# Substitutions in a minibinder against a cupin domain

The starting design is a 79-residue minibinder that lays one strand alongside a strand of its target, a cupin type-1 domain-containing protein, and rests two helices on the adjoining sheet.

Target sequence: MFSAALVTVQPGAMRELHWHTTSDEWNFFLQGSARMTIFKAPSSSRTFDYTAGDVGYIEAAECHYIENTGTEDVIFLEVLQAPKFSDISVSQWLALTPRQVVKDTLHLPDSVLDKLPRDKTLIKPGNKNMTAIADGAGESSTAAAGAGKA

Starting design: EEERRLFLFKVEDEDDGVRKVVLSPKELKRLLREAMKMLDVQEEARRRSGGGNSKKTRKKLRAMRQFRRILKEMLKELQ

Backbone model:
Amino acid sequence: MFSAALVTVQPGAMRELHWHTTSDEWNFFLQGSARMTIFKAPSSSRTFDYTAGDVGYIEAAECHYIENTGTEDVIFLEVLQAPKFSDISVSQWLALTPRQVVKDTLHLPDSVLDKLPRDKTLIKPGNKNMTAIADGAGESSTAAAGAGKA
Amino acid sequence: EEERRLFLFKVEDEDDGVRKVVLSPKELKRLLREAMKMLDVQEEARRRSGGGNSKKTRKKLRAMRQFRRILKEMLKELQ
Repeated sequence: MFSAALVTVQPGAMRELHWHTTSDEWNFFLQGSARMTIFKAPSSSRTFDYTAGDVGYIEAAECHYIENTGTEDVIFLEVLQAPKFSDISVSQWLALTPRQVVKDTLHLPDSVLDKLPRDKTLIKPGNKNMTAIADGAGESSTAAAGAGKA
Repeated sequence: EEERRLFLFKVEDEDDGVRKVVLSPKELKRLLREAMKMLDVQEEARRRSGGGNSKKTRKKLRAMRQFRRILKEMLKELQ
């Protein structure tokens, strides 16, 4: 069973740091110039550049982002081997963790941590059934990566 | 005609320069066939360019072959 989406990232924009818990992800780049860094346990990361025709592959639980590094829209086909999309963003993760734990981990002041998007993620998850993107689940669009020009 | 809005959630609008549109079965089938053609062209071009024995080249070709299998499986499910 597969879930698929067409993702567009405008010049100067990026898909934020996030990961998927249960599924590997494939990306097929259709247009534009993109950069992705994938973080692999226990202590490595790799940065890749992609253009049209390139394939990205991200194993489940590997955190990543996709950045548009060019002047035209980045467009890619995102595929998960799962019945639906499910993302965890770093900003949601930190916002939903007790504040003192985040402070002890990152050593950041409250003024910075207060900017994490709590209202859009899990503070009030019970909105409409089918249109709860910003209010309920708080899930952002998913980005992809691969090893090199995989 | 664009068949982008079918029945699933829009995961994200263009609020911060990122837009994600969940694909309908019909839109997906069309894109998968186009992706297969593009993948065939890219794989052949990389073979002819002689990327050599580099680890990066071998990884790219393996990823392309694996993704081609995924595309075929998806097309079968959409039949």

Binder Gly17, Arg19, Val21 and Leu23 form backbone hydrogen bonds with target Gln10, Thr8, Leu6 and Ala4, respectively. The first helix covers target Phe28, while the second places Phe67 against target Trp26, Phe28 and Val55. All structures and binding outcomes here are computed rather than measured. Each design is compared with the baseline, the best design so far.

## Methionine 38 to histidine, glutamine 42 to methionine, phenylalanine 67 to tyrosine

Once these substitutions are made, binding is expected to fall sharply. No reliable pose emerges. Binder Met38 and Phe67 originally share target Phe28, so added polarity may disturb this hydrophobic patch, although no substitution is tested alone.

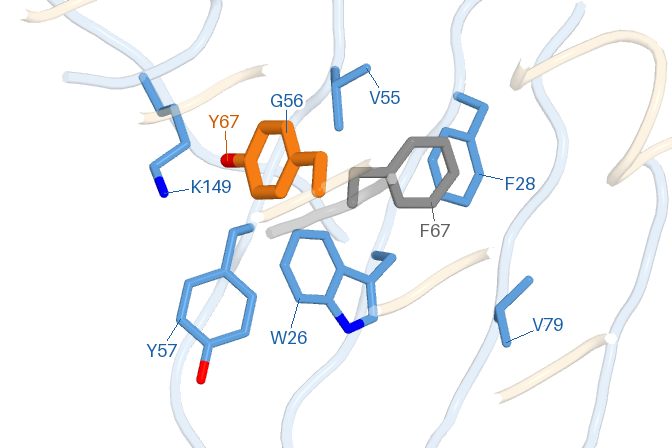
Phenylalanine 67 (gray) to tyrosine (orange), with target Trp26, Phe28 and Val55 (blue). Each close-up shows one of several predicted models, with close polar atoms joined by dashes; the text goes by what most predictions agree on, which may be fewer bonds.

## Aspartate 15 to arginine, lysine 59 to arginine

With both arginines installed, the design is predicted to bind better and becomes the baseline. Binder Arg15 forms a salt bridge with target Glu16, where aspartate had no stable contact. Position 59 remains positive and close to target Arg46. The new charge pair plausibly helps, but the pose also shifts, bringing binder Val18 against target Met14.

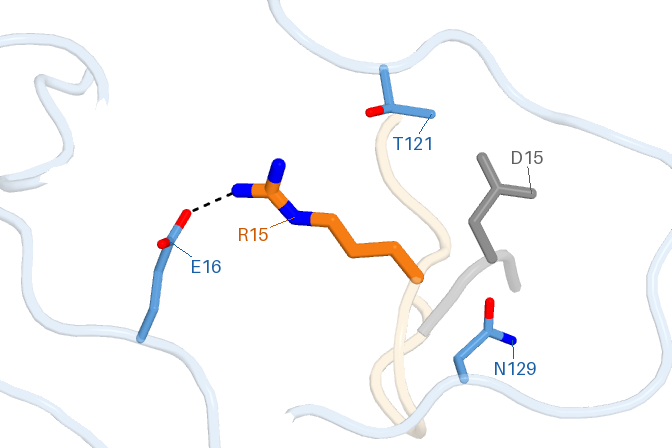
Aspartate 15 to arginine, with target Glu16 and the old binder superposed on the new pose.

## Arginine 46 to glutamine

Were the binder to take on this glutamine, predicted binding would hardly change. It gives up a salt bridge to target Asp54 and a hydrogen bond to the backbone of target Ala52, suggesting that both are dispensable.

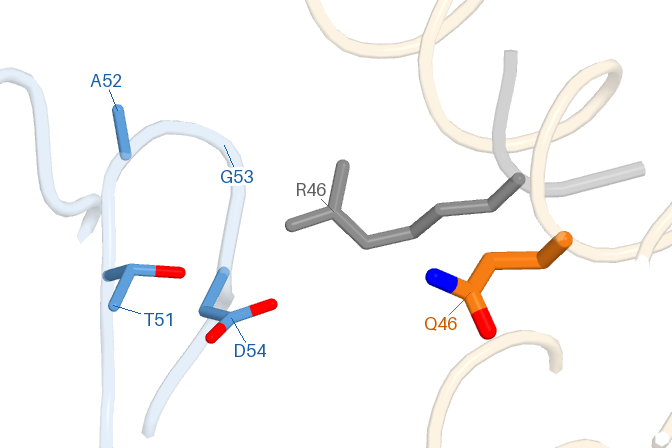
Arginine 46 to glutamine, with target Ala52 and Asp54.

## Arginine 46 to tyrosine, lysine 60 to asparagine, glutamate 77 to tyrosine

This combination greatly impairs modelled binding. Binder positions 46 and 60 both lose salt bridges to target Asp54. Tyr77 only grazes target Met1, whereas glutamate bonded to its backbone and lay against target Phe2. The cost may reflect these losses accumulating.

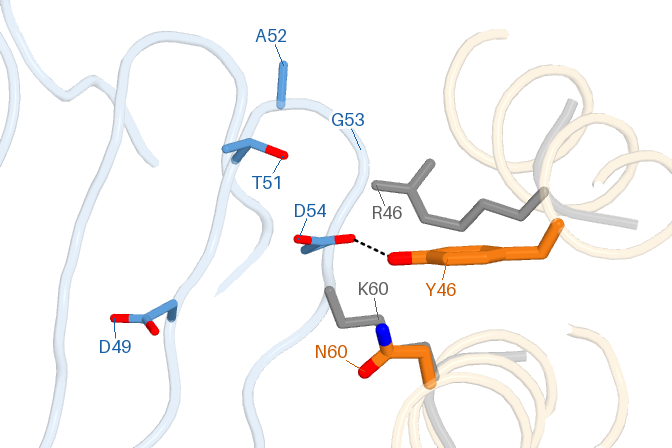
Arginine 46 to tyrosine and lysine 60 to asparagine, with target Ala52 and Asp54.

## Aspartate 16 to glycine, lysine 20 to threonine, alanine 63 to leucine

If these substitutions are made, the design is expected to bind about equally well. Binder Thr20 lacks lysine's salt bridge to target Glu78 and its reach to target Phe85, while Leu63 adds contact with target Trp26. Position 16 stays peripheral. A gain and a loss may cancel.

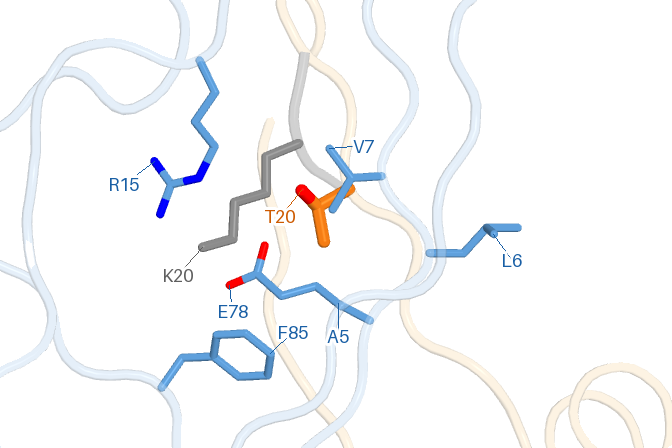
Lysine 20 to threonine, with target Val7, Glu78 and Phe85.

## Phenylalanine 7 to asparagine, arginine 19 to tyrosine, methionine 38 to alanine

In this variant, binding is expected to decrease. Binder position 7 stays off the interface, and Tyr19 keeps the backbone bond to target Thr8. Ala38 retains target Phe28 but loses methionine's contacts with target Leu30 and Ala52, so thinner packing is a possible cause.

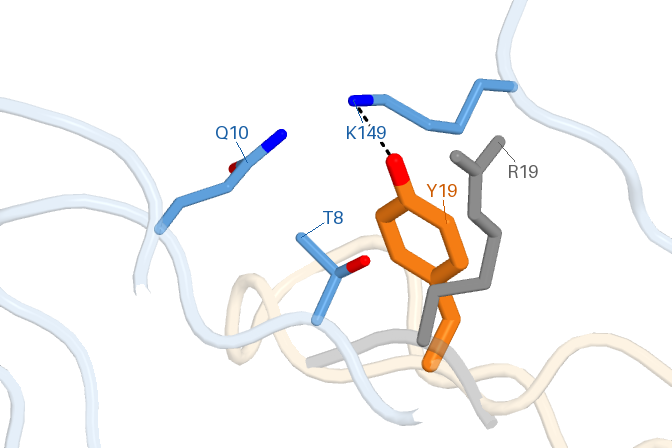
Arginine 19 to tyrosine, with target Thr8 and Gln10.

## Valine 11 to alanine, leucine 28 to proline, lysine 60 to arginine

With these installed, the design is predicted to be an inferior binder. Binder Arg60 preserves the salt bridge to target Asp54, and position 11 has no stable contact either way. Pro28 loses target Ala4 and, lacking an amide hydrogen, may disturb the first helix.

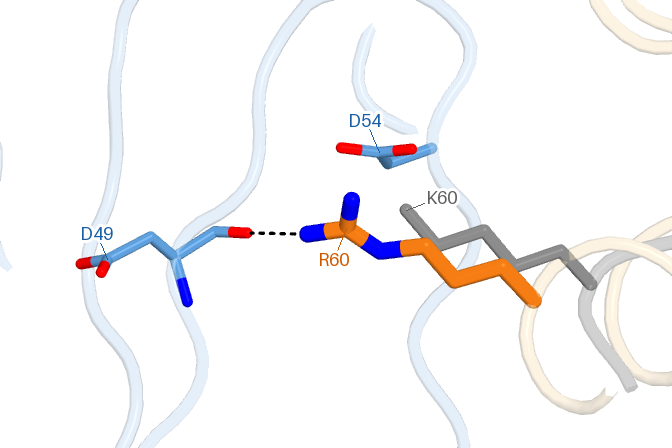
Lysine 60 to arginine, with target Asp49 and Asp54.

## Glutamate 14 to threonine, glutamine 42 to leucine, phenylalanine 67 to leucine

Were the binder to adopt these, the computed result would be a large loss of binding. The model cannot place it with confidence. Leucine may underfill the space that binder Phe67 occupies among target Trp26, Phe28, Val55 and Val79, though replacing Gln42 beside target Gly53 could also matter.

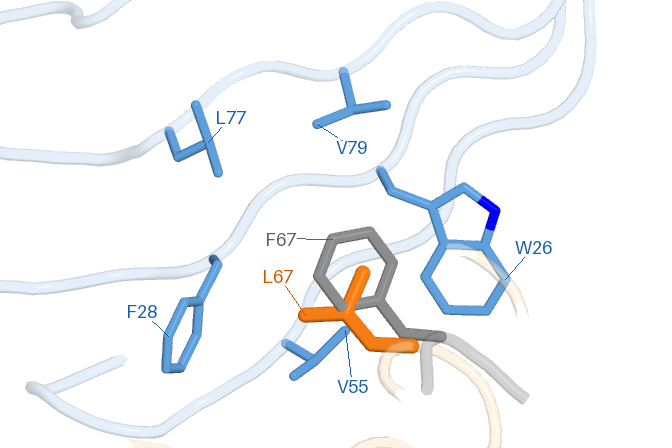
Phenylalanine 67 to leucine, with target Trp26, Phe28, Val55 and Val79.

## Valine 18 to glycine, arginine 19 to serine

This pair leaves predicted binding about level. Binder Gly18 gives up valine's packing against target Val9, Met14 and Arg15, but Ser19 keeps the backbone bond to target Thr8. This stretch of strand seems to rely mainly on its backbone.

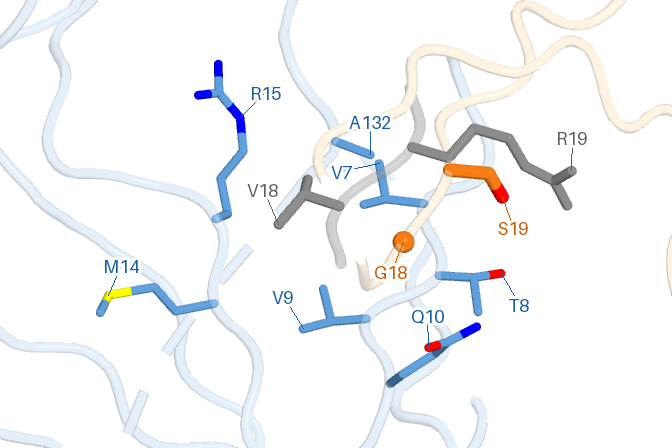
Valine 18 to glycine and arginine 19 to serine, with target Thr8, Val9 and Gln10.

## Lysine 20 to histidine, valine 22 to tyrosine, leucine 28 to phenylalanine

If all three are made, the design is predicted to bind far worse. Binder His20 loses the salt bridge to target Glu78, and positions 20 and 22 both leave target Phe85. Phe28 of the binder still meets target Ala4, which points tentatively to the strand substitutions.

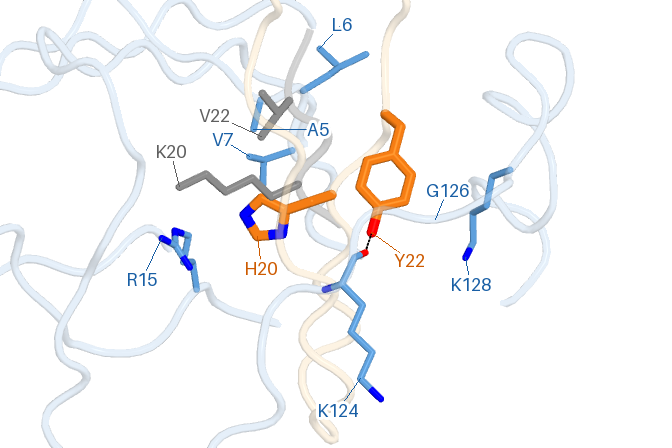
Lysine 20 to histidine and valine 22 to tyrosine, with target Ala5, Val7 and Arg15.

## Leucine 28 to asparagine, glutamate 73 to glutamine

Once this pair is introduced, binding is expected to stay near the baseline. Binder Gln73 still rests on target Phe2, while Asn28 loses target Ala4. That contact thus seems unlikely to explain the earlier decline with Pro28.

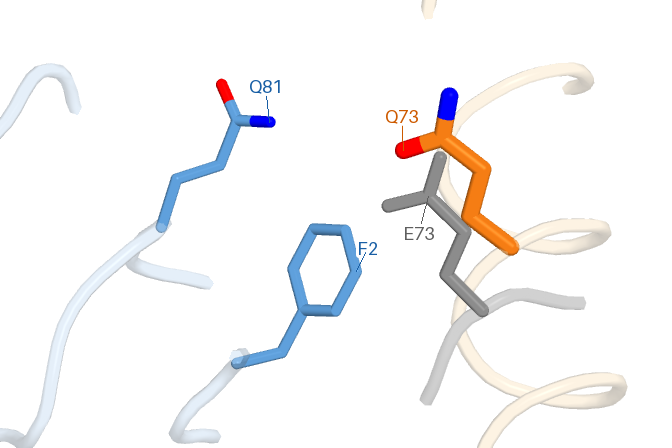
Glutamate 73 to glutamine, with target Phe2 and Gln81.

## Aspartate 16 to glycine, arginine 46 to asparagine

With both installed, the design is modelled as a roughly equivalent binder. Its position 16 still only brushes the target, and Asn46 drops the bonds to target Ala52 and Asp54, which again appear expendable.

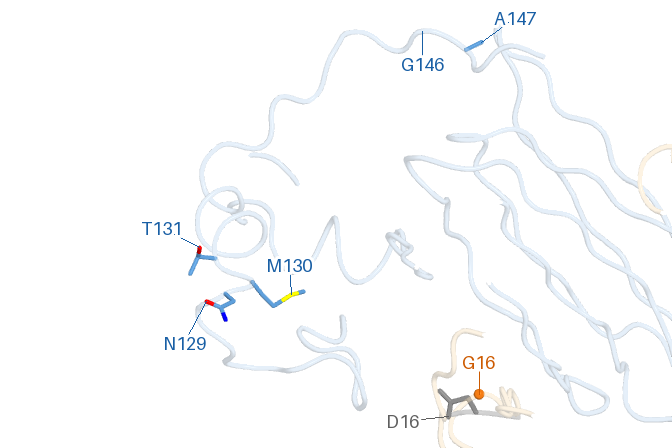
Aspartate 16 to glycine, with target Asn129, Met130 and Thr131.

## Glutamate 12 to arginine, aspartate 16 to glutamate, phenylalanine 67 to tyrosine

Were these adopted, predicted binding would drop steeply. Binder positions 12 and 16 lose only marginal contacts, but Tyr67 leaves target Trp26, Phe28 and Val79 to lie against target Asp54 and Val55. The hydrophobic site probably accommodates a hydroxyl poorly.

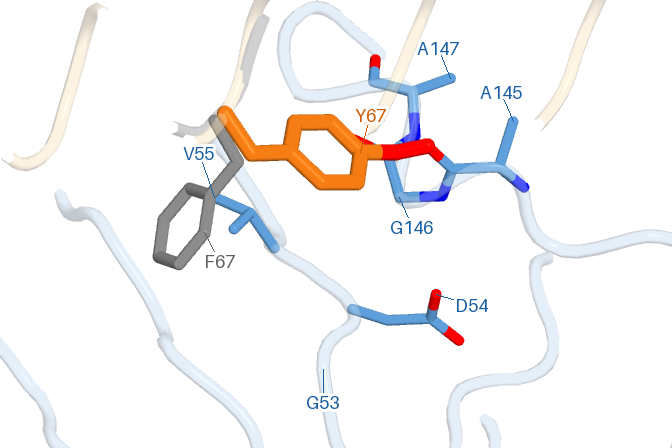
Phenylalanine 67 to tyrosine, with target Asp54 and Val55 and the old binder superposed on the new pose.

## Alanine 35 to proline

This single substitution impairs computed binding. Binder Pro35 still touches target Phe28, but the pose shifts and Met38 loses target Leu30. Proline likely distorts the helix that positions both binder residues.

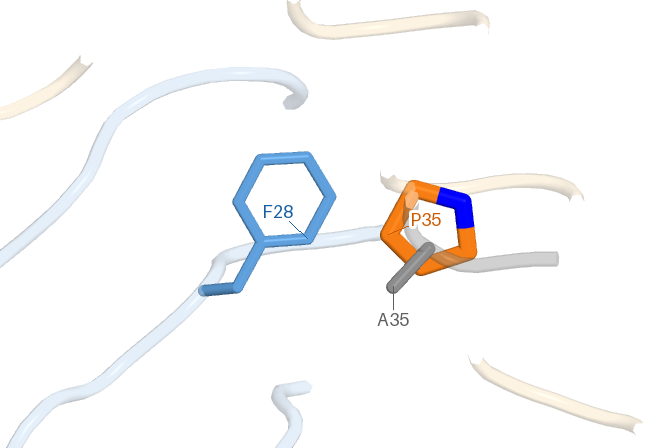
Alanine 35 to proline, with target Phe28.

## Alanine 63 to leucine

If this substitution is made alone, the design is predicted to bind better, and it becomes the baseline. Binder Leu63 keeps target Val55 and extends to target Trp26. The added hydrophobic packing apparently outweighs the contacts lost, including the salt bridge from binder Arg15. Its earlier companions, Gly16 and Thr20, may have masked the benefit.

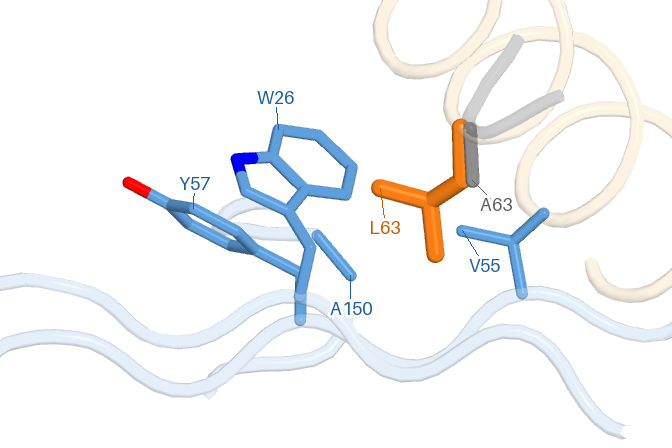
Alanine 63 to leucine, with target Trp26, Val55 and Tyr57.

## Arginine 4 to valine, glutamine 66 to arginine

In this variant, binding is expected to stay about level. Binder position 4 has no lasting contact before or after. Arg66 keeps target Trp26 and adds packing and a hydrogen bond with target Tyr57, so the contacts do not explain the absence of a gain.

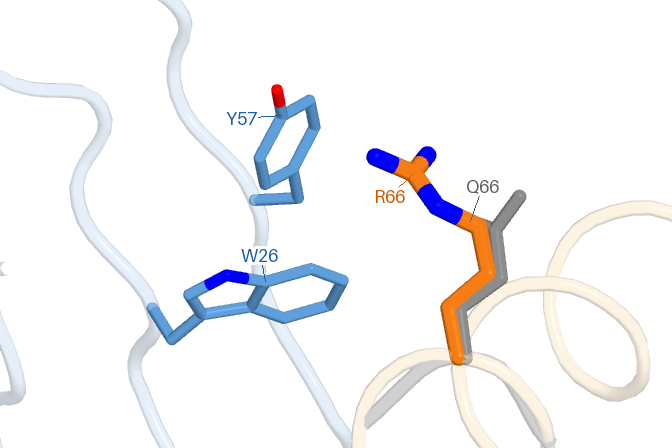
Glutamine 66 to arginine, with target Trp26 and Tyr57 and the old binder superposed on the new pose.

## Valine 22 to tyrosine, glutamate 34 to arginine, glutamine 66 to arginine

With these installed, the design is predicted to be a superior binder, and all three are kept. Binder Tyr22 lies against target Ala5 and Phe85, where valine only skimmed target Ala4. Arg34 newly grazes target Leu30, and Arg66 again engages target Tyr57, now joined by Leu63. Broader aromatic packing may explain the gain, but no substitution can be credited alone, and Tyr22 made no stable contact when combined with binder His20 and Phe28.

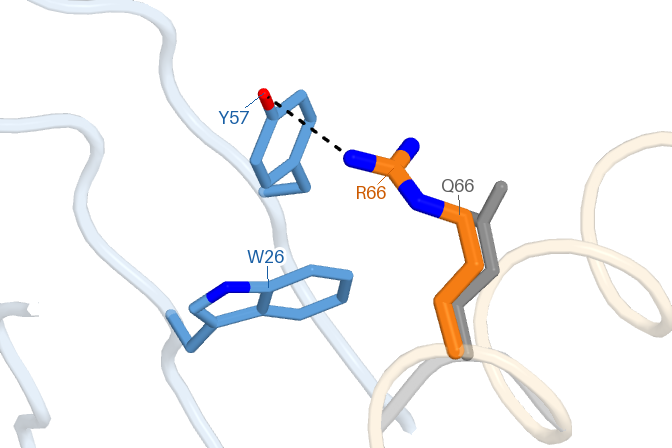
Glutamine 66 to arginine, with target Trp26 and Tyr57.

## The final design and the target's preferences

The best design overall carries Arg15, Tyr22, Arg34, Arg59, Leu63 and Arg66. It is predicted to bind far better than the start, with a confidently modelled interface.

Final sequence: EEERRLFLFKVEDERDGVRKVYLSPKELKRLLRRAMKMLDVQEEARRRSGGGNSKKTRRKLRLMRRFRRILKEMLKELQ

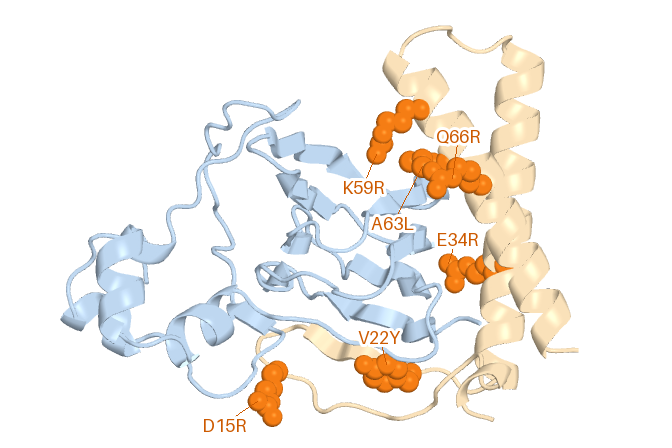
The final complex, with the target pale blue, the binder pale orange and the substituted side chains as orange spheres.

The predictions favor hydrophobic cover over target Trp26, Phe28 and Val55: phenylalanine at binder position 67, leucine at 63 and probably a long nonpolar side chain at 38. They also favor a backbone-paired strand with Lys20 reaching target Glu78 and Phe85. Binder Tyr22 and Arg66 can extend the interface over target Phe85 and Tyr57, depending on context. Among these preferences, only Leu63 is isolated by a single substitution.

Binder positions 18, 19 and 46 tolerate smaller side chains. The predictions disfavor proline in the first helix and, on the evidence of combined substitutions, tyrosine or leucine at 67, replacing Lys20, and removing both salt bridges to target Asp54.